# Side-chain swaps in a nanobody against a Bacteroidota protein

The target was a carboxypeptidase regulatory-like domain-containing protein from Bacteroidota.

Target sequence: MTDLRSMWWLSMLLCCSWFGCSDDPPVDDDFHASEDYNRSIQVEVKHLYDMSTAADSLLTDVTILLFEDRDNFAFGGYPDAFRITDTTGKASFEFLSGSYYWIRATHPLLGELEDSVSTPANTLSFVFLTYF

Starting nanobody, numbered sequentially along the chain: EVQLQASGGGFVQPGGSLRLSCAASGATLSSGVVGWFRQAPGKEREFVSAIIITPVDLHYYADSVKGRFTISRDNSKNTVYLQMNSLRAEDTATYYCAWVGDGGSARDYDYWGQGTQVTVSS

Co-folded model of the target and the binder:
Amino acid sequence: MTDLRSMWWLSMLLCCSWFGCSDDPPVDDDFHASEDYNRSIQVEVKHLYDMSTAADSLLTDVTILLFEDRDNFAFGGYPDAFRITDTTGKASFEFLSGSYYWIRATHPLLGELEDSVSTPANTLSFVFLTYF
Amino acid sequence: EVQLQASGGGFVQPGGSLRLSCAASGATLSSGVVGWFRQAPGKEREFVSAIIITPVDLHYYADSVKGRFTISRDNSKNTVYLQMNSLRAEDTATYYCAWVGDGGSARDYDYWGQGTQVTVSS
Repeated sequence: MTDLRSMWWLSMLLCCSWFGCSDDPPVDDDFHASEDYNRSIQVEVKHLYDMSTAADSLLTDVTILLFEDRDNFAFGGYPDAFRITDTTGKASFEFLSGSYYWIRATHPLLGELEDSVSTPANTLSFVFLTYF
Repeated sequence: EVQLQASGGGFVQPGGSLRLSCAASGATLSSGVVGWFRQAPGKEREFVSAIIITPVDLHYYADSVKGRFTISRDNSKNTVYLQMNSLRAEDTATYYCAWVGDGGSARDYDYWGQGTQVTVSS
């Protein structure tokens, strides 16, 4: 578990290097998994705090959770990724492997927002969340 | 260099309790994820519990330990705890703690402590 994941910046380490050790054909899933890590999401969070003037502010300290599995998302299970929005109200996820994500945003005072986004390969996908 | 020290294991009878500690040096556990994993002889390492350290901490448990185990932290000691109650023979394993800072994946841990043995036997 701990041996190869810390070196992911070298692309997926070819743990499948044992191709030549098997009489069975290689499993295609391993071969394709490394190509799926080219997906990104940027989440921007705002608070519209004065409806009469449309005044808003970018929200820091919002926890953004990503889920690939809809049931896991629905039951509040362990996320596949998380980030906290920075001083510009943004959280960026890179090198994602999934093609679709459910999103839960949690602010300590303003509560939760939920959304979802498709994440095509070789694409940066944008999500804009607004608290009222 | 980040180092994690897991401790608090031991021998205990069924129904007993133990508290495991995961103390960190070289990094402050003020963000990221601390996870507990366990591995029994001949079995694969399995997830036990995790705390995602955010402005409001998020706690996660494997179904097999929900209601019996509680994860918590003490920032002043840079330590995460796993309180294990109502222990059963099947909880016998080497327990490992792991940490990863902020990043894209919540499932890949960069730093692992040495294990602490928990043995539950009559």

All structures and binding effects here were computed, so experiments might tell a different story.

1. The first swap, G to D at position 103 in the binder's CDR3, was predicted to leave binding about the same. The glycine had only grazed target F82 and R83, and the aspartate still only grazed R83, despite their opposite charges. Binder G104 gained a backbone hydrogen bond to R83, but the starting design remained the parent sequence.

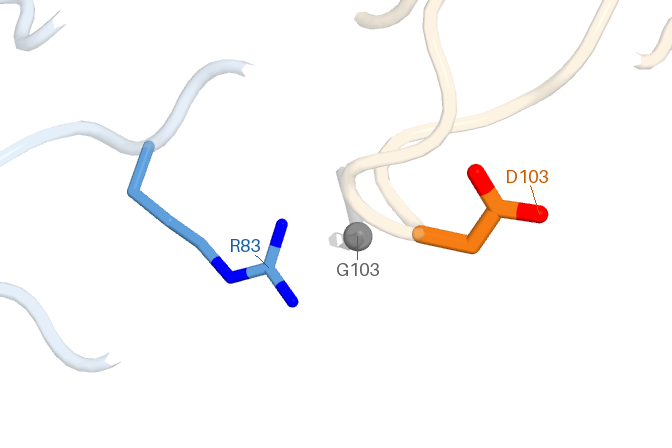
G to D at position 103 beside target R83, with the old side chain gray, the new one orange and target residues blue. Each close-up shows one of several predicted models, with close polar atoms joined by dashes; only those that persist from model to model count as bonds in the text.

2. Changing R to E at position 107 in CDR3 was predicted to weaken binding. The arginine had rested against target D80 and formed a salt bridge with it. Glutamate put a negative charge beside that carboxylate, probably turning attraction into repulsion, and the arginine stayed.

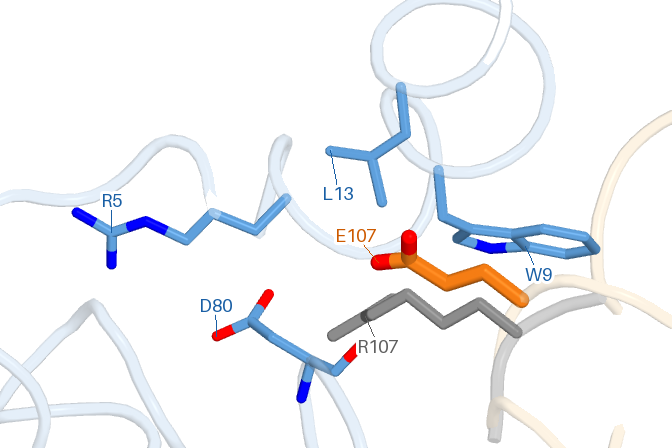
R to E at position 107, with the old binder laid onto the new pose and target R5, W9, L13 and D80 drawn.

3. A to K at position 106, also in CDR3, diminished predicted binding. The alanine had nestled among target Y78, P79, A81 and F82, its backbone hydrogen-bonded to Y78 and D80. Lysine kept only the contact with Y78, and binder R107 no longer lay against D80. The long side chain apparently kept the loop from sitting close, so alanine was retained.

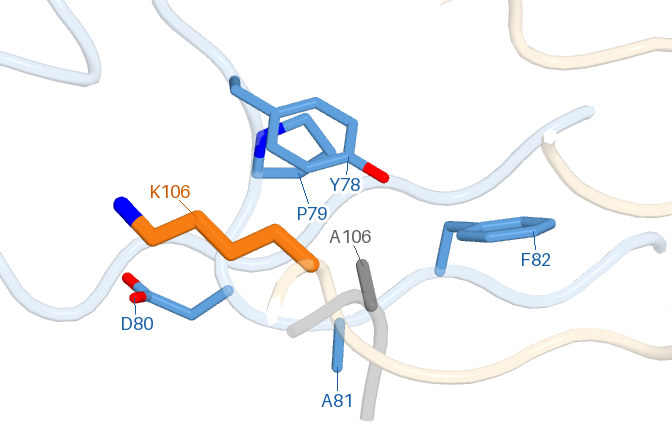
A to K at position 106, with target Y78 through F82.

4. In CDR2, P to T at position 55 made little difference to predicted binding. Threonine preserved the proline's contact with target D61 and added a hydrogen bond to its backbone, while binder T54 gained a hydrogen bond to target T63 and contact with F82. The contacts did not explain why these additions brought no benefit, and the parent sequence stood.

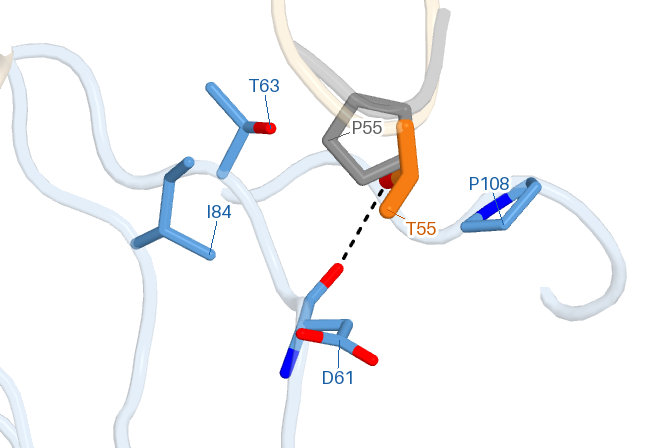
P to T at position 55, with target D61, T63, I84 and P108.

5. The variant with D to Y at position 108 in CDR3 was predicted to bind about as well as the parent sequence. Neither residue touched the target steadily, which may be why such different chemistry mattered so little. The pose shifted and binder A106 lost contact with target F82. The swap was not kept.

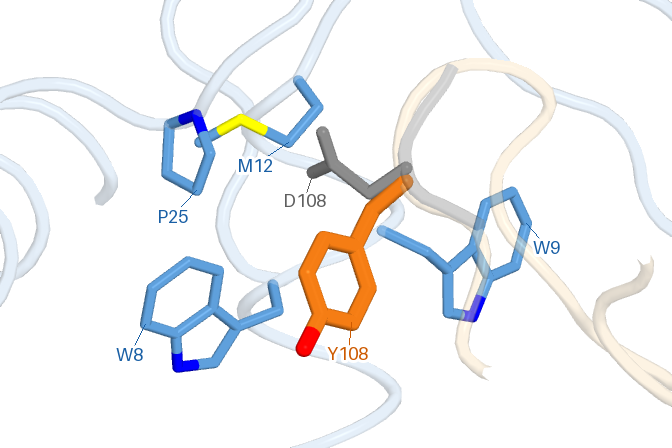
D to Y at position 108, with the old binder laid onto the new pose and target W8, W9, M12 and P25 drawn.

6. P to L at position 55 was predicted to diminish binding and was dropped. Leucine reached target P108 as well as D61, but neighboring binder T54 lost its close fit against target T63 and I84, although it gained a hydrogen bond to T63. Binder A106 also left target F82. The extra bulk seemed to unsettle the surrounding interface.

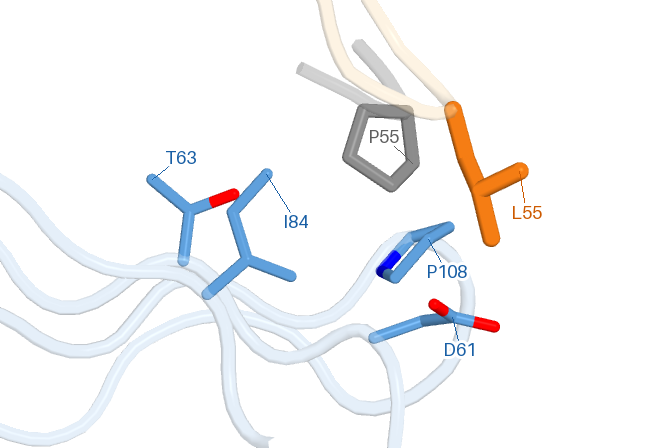
P to L at position 55, with target D61, T63, I84 and P108.

7. Swapping G to E at position 103 was predicted to strengthen binding, and this variant became the parent sequence. Where glycine had hardly reached the target, glutamate lay along the strand residues F82, R83 and I84 and hydrogen-bonded to the I84 backbone. Binder G104 gained a backbone-to-backbone bond with F82. These gains apparently outweighed looser packing of binder A106 against target F82 and binder R107 against target D80. One methylene longer than aspartate, glutamate probably had the reach that the shorter acid lacked.

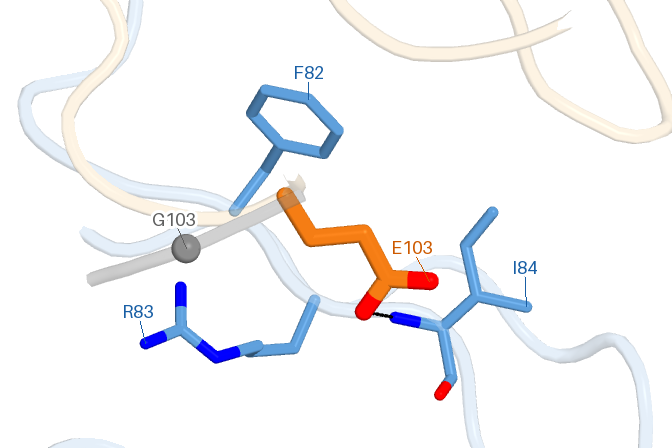
G to E at position 103, with target F82, R83 and I84.

8. Predicted binding weakened with T to N at position 54 in CDR2. Threonine had leaned on target T63 and I84, whereas asparagine offered only a hydrogen bond to T63. Binder I52 also lost touch with target Y78 and P79, as did binder E103 with target F82. A more polar amide seemed a poor match for this partly nonpolar patch and was set aside.

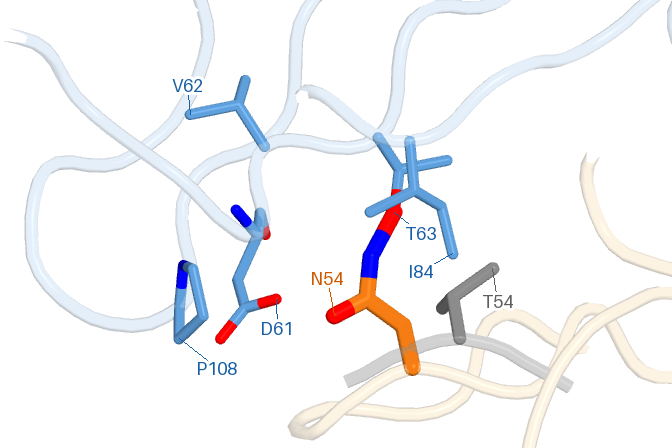
T to N at position 54, with target D61, V62, T63, I84 and P108.

9. D to G at position 102 in CDR3 was predicted to boost binding and joined E103 in the parent sequence. Both residues merely brushed target F82, so the effect was probably indirect. Binder F47, in the framework, gained contact with target Y78, and binder T54 with F82. Glycine may have let the loop relax or removed an unhelpful charge, but the contacts did not settle which.

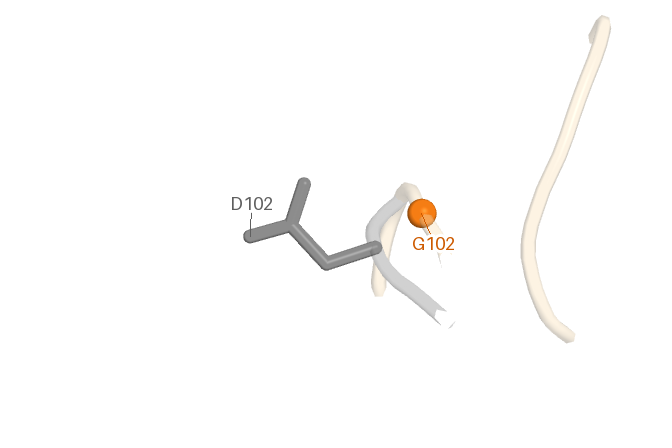
D to G at position 102, with no target residue near enough to be drawn.

10. E to R at position 103 was predicted to weaken binding sharply. Glutamate had spanned target F82 to I84, with hydrogen bonds to R83 and the I84 backbone. Arginine touched only R83, bringing like charges together, while binder T54 lost target F82 and I84 and binder P55 lost target D61. Repulsion probably compounded the lost fit along the strand, and glutamate stayed.

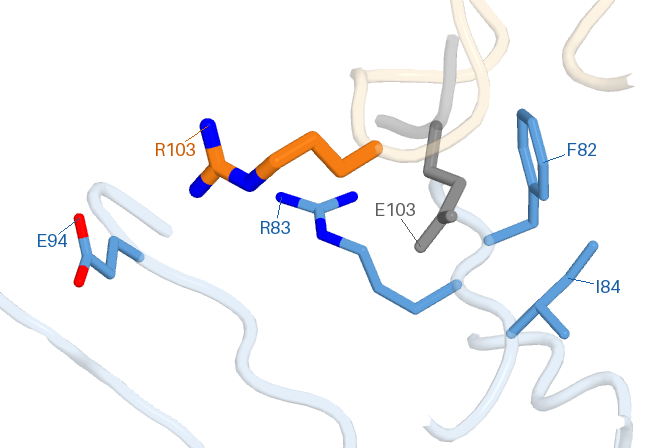
E to R at position 103, with target F82, R83, I84 and E94.

11. With E to V at position 103, predicted binding was again greatly diminished. Valine touched target R83 but lost F82, I84 and the glutamate's hydrogen bonds. Since valine is uncharged, losing reach and a hydrogen-bond acceptor appeared costly even without repulsion. The parent sequence was unchanged.

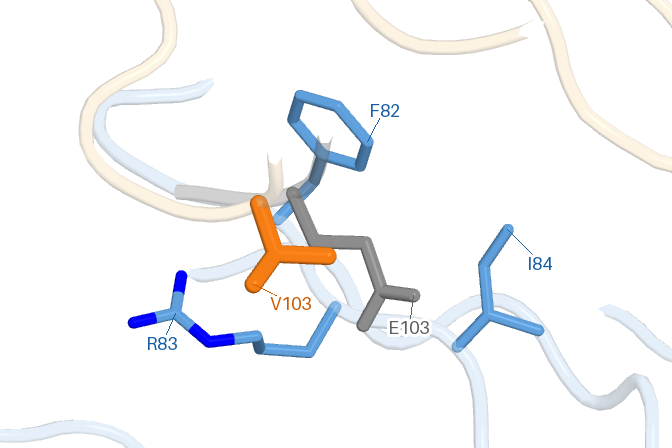
E to V at position 103, with target F82, R83 and I84.

12. The swap of P to F at position 55 was predicted to weaken binding severely and was discarded. Phenylalanine contacted target D61 as proline had, but binder E103 lost its packing against target I84. A large ring may have fitted poorly where compact proline shaped the loop, although the contacts hardly accounted for so large an effect.

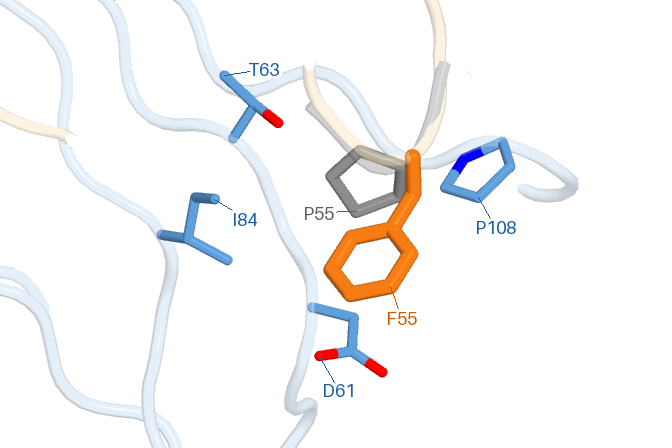
P to F at position 55, with target D61, T63, I84 and P108.

13. T to A at position 54 strengthened predicted binding and was carried forward with G102 and E103. Threonine had touched target T63, F82 and I84, while alanine kept only T63, so the contacts did not explain the gain. Taken with the asparagine result, it suggested that a small side chain with no polar group to bury suited this spot.

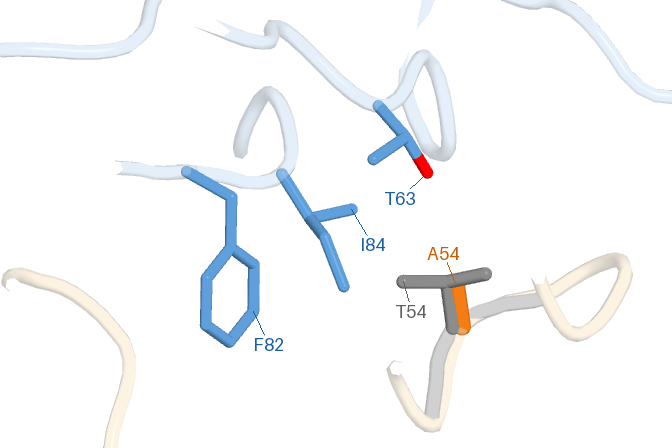
T to A at position 54, with target T63, F82 and I84.

14. Repeated in the new parent sequence, E to R at position 103 was predicted to diminish binding greatly. Arginine made a backbone hydrogen bond to target R83, but again set its charge beside that residue and gave up F82 and I84. Binder G104 also lost its backbone bond to F82. Alanine at binder position 54 evidently did not ease the mismatch, and the swap was dropped.

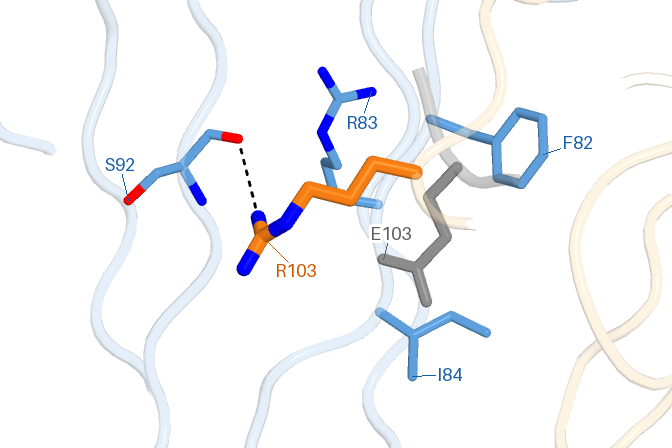
E to R at position 103, with target F82, R83, I84 and S92.

15. A large loss of predicted binding followed E to Y at position 103. Tyrosine reached target R83 and I84, but lacked the glutamate's contact with F82 and its hydrogen bond to the I84 backbone. Binder R107 also lost a bond to the backbone of target P79. Length alone seemed insufficient without a well-placed acceptor, so glutamate remained.

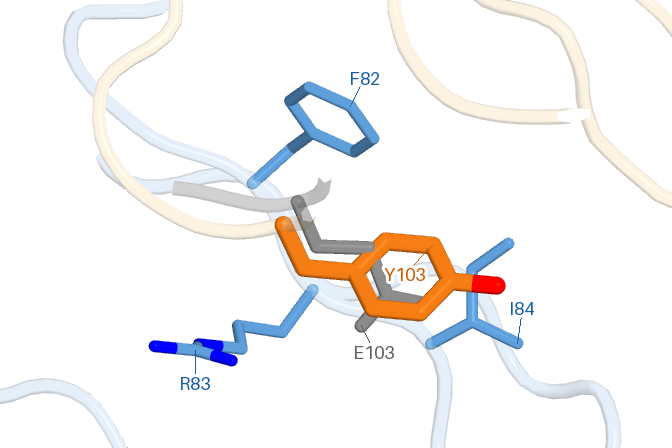
E to Y at position 103, with target F82, R83 and I84.

16. P to L at position 55, now next to binder A54, was again predicted to weaken binding. Proline had fitted against target D61 and I84, whereas leucine only skimmed D61 and P108. A new contact between binder L58 and target T63 apparently did not compensate, and proline was kept.

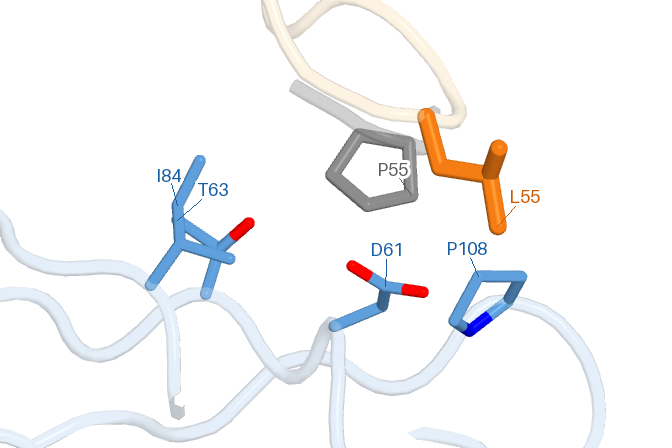
P to L at position 55, with target D61, T63, I84 and P108.

17. E to Q at position 103 left predicted binding essentially unchanged. Glutamine reproduced the contacts with target F82, R83 and I84 and the hydrogen bond to the I84 backbone. Because it shares glutamate's shape but is neutral, reach and hydrogen bonding probably mattered more here than negative charge. The parent sequence kept glutamate.

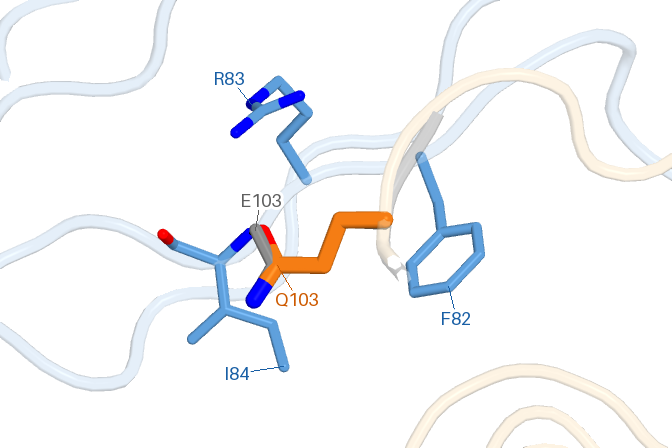
E to Q at position 103, with target F82, R83 and I84.

The best design was variant 13, which combined T to A at position 54, D to G at position 102 and G to E at position 103. It was predicted to bind far more strongly than the starting nanobody, with a confidently modelled interface.

Final sequence: EVQLQASGGGFVQPGGSLRLSCAASGATLSSGVVGWFRQAPGKEREFVSAIIIAPVDLHYYADSVKGRFTISRDNSKNTVYLQMNSLRAEDTATYYCAWVGGEGSARDYDYWGQGTQVTVSS

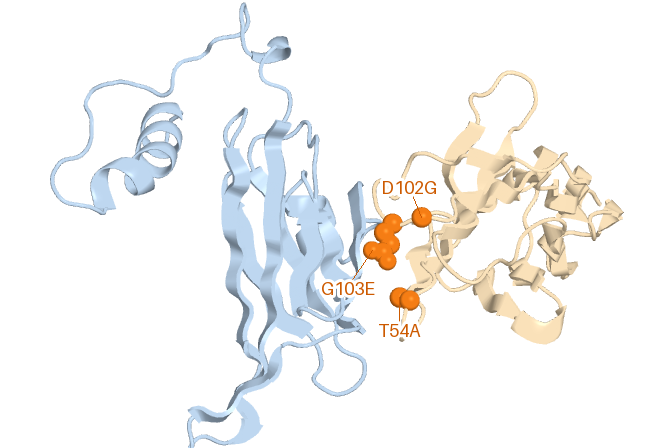
The final complex, with the target pale blue, the binder pale orange and the side chains that differ from the start as orange spheres.

The predictions favored a binder whose CDR3 closely followed target Y78 through I84. That meant glutamate or glutamine at binder position 103 to reach the I84 backbone, glycine rather than aspartate at 102, a small alanine at 106 to allow backbone hydrogen bonds, and arginine at 107 to pair with target D80. In CDR2 they favored compact residues facing target D61, T63 and I84: alanine at 54, and proline or threonine at 55.

Nonpolar and aromatic binder residues, none of them varied, completed the modelled interface. V33, F47, A50, I52, Y60 and Y109 gathered around target Y78, P79 and F82, while binder V56 and L58 met target P108 and L65. In the binder, the predictions disfavored asparagine at 54, bulky side chains at 55, lysine at 106, an acid at 107, and arginine, valine or tyrosine at 103.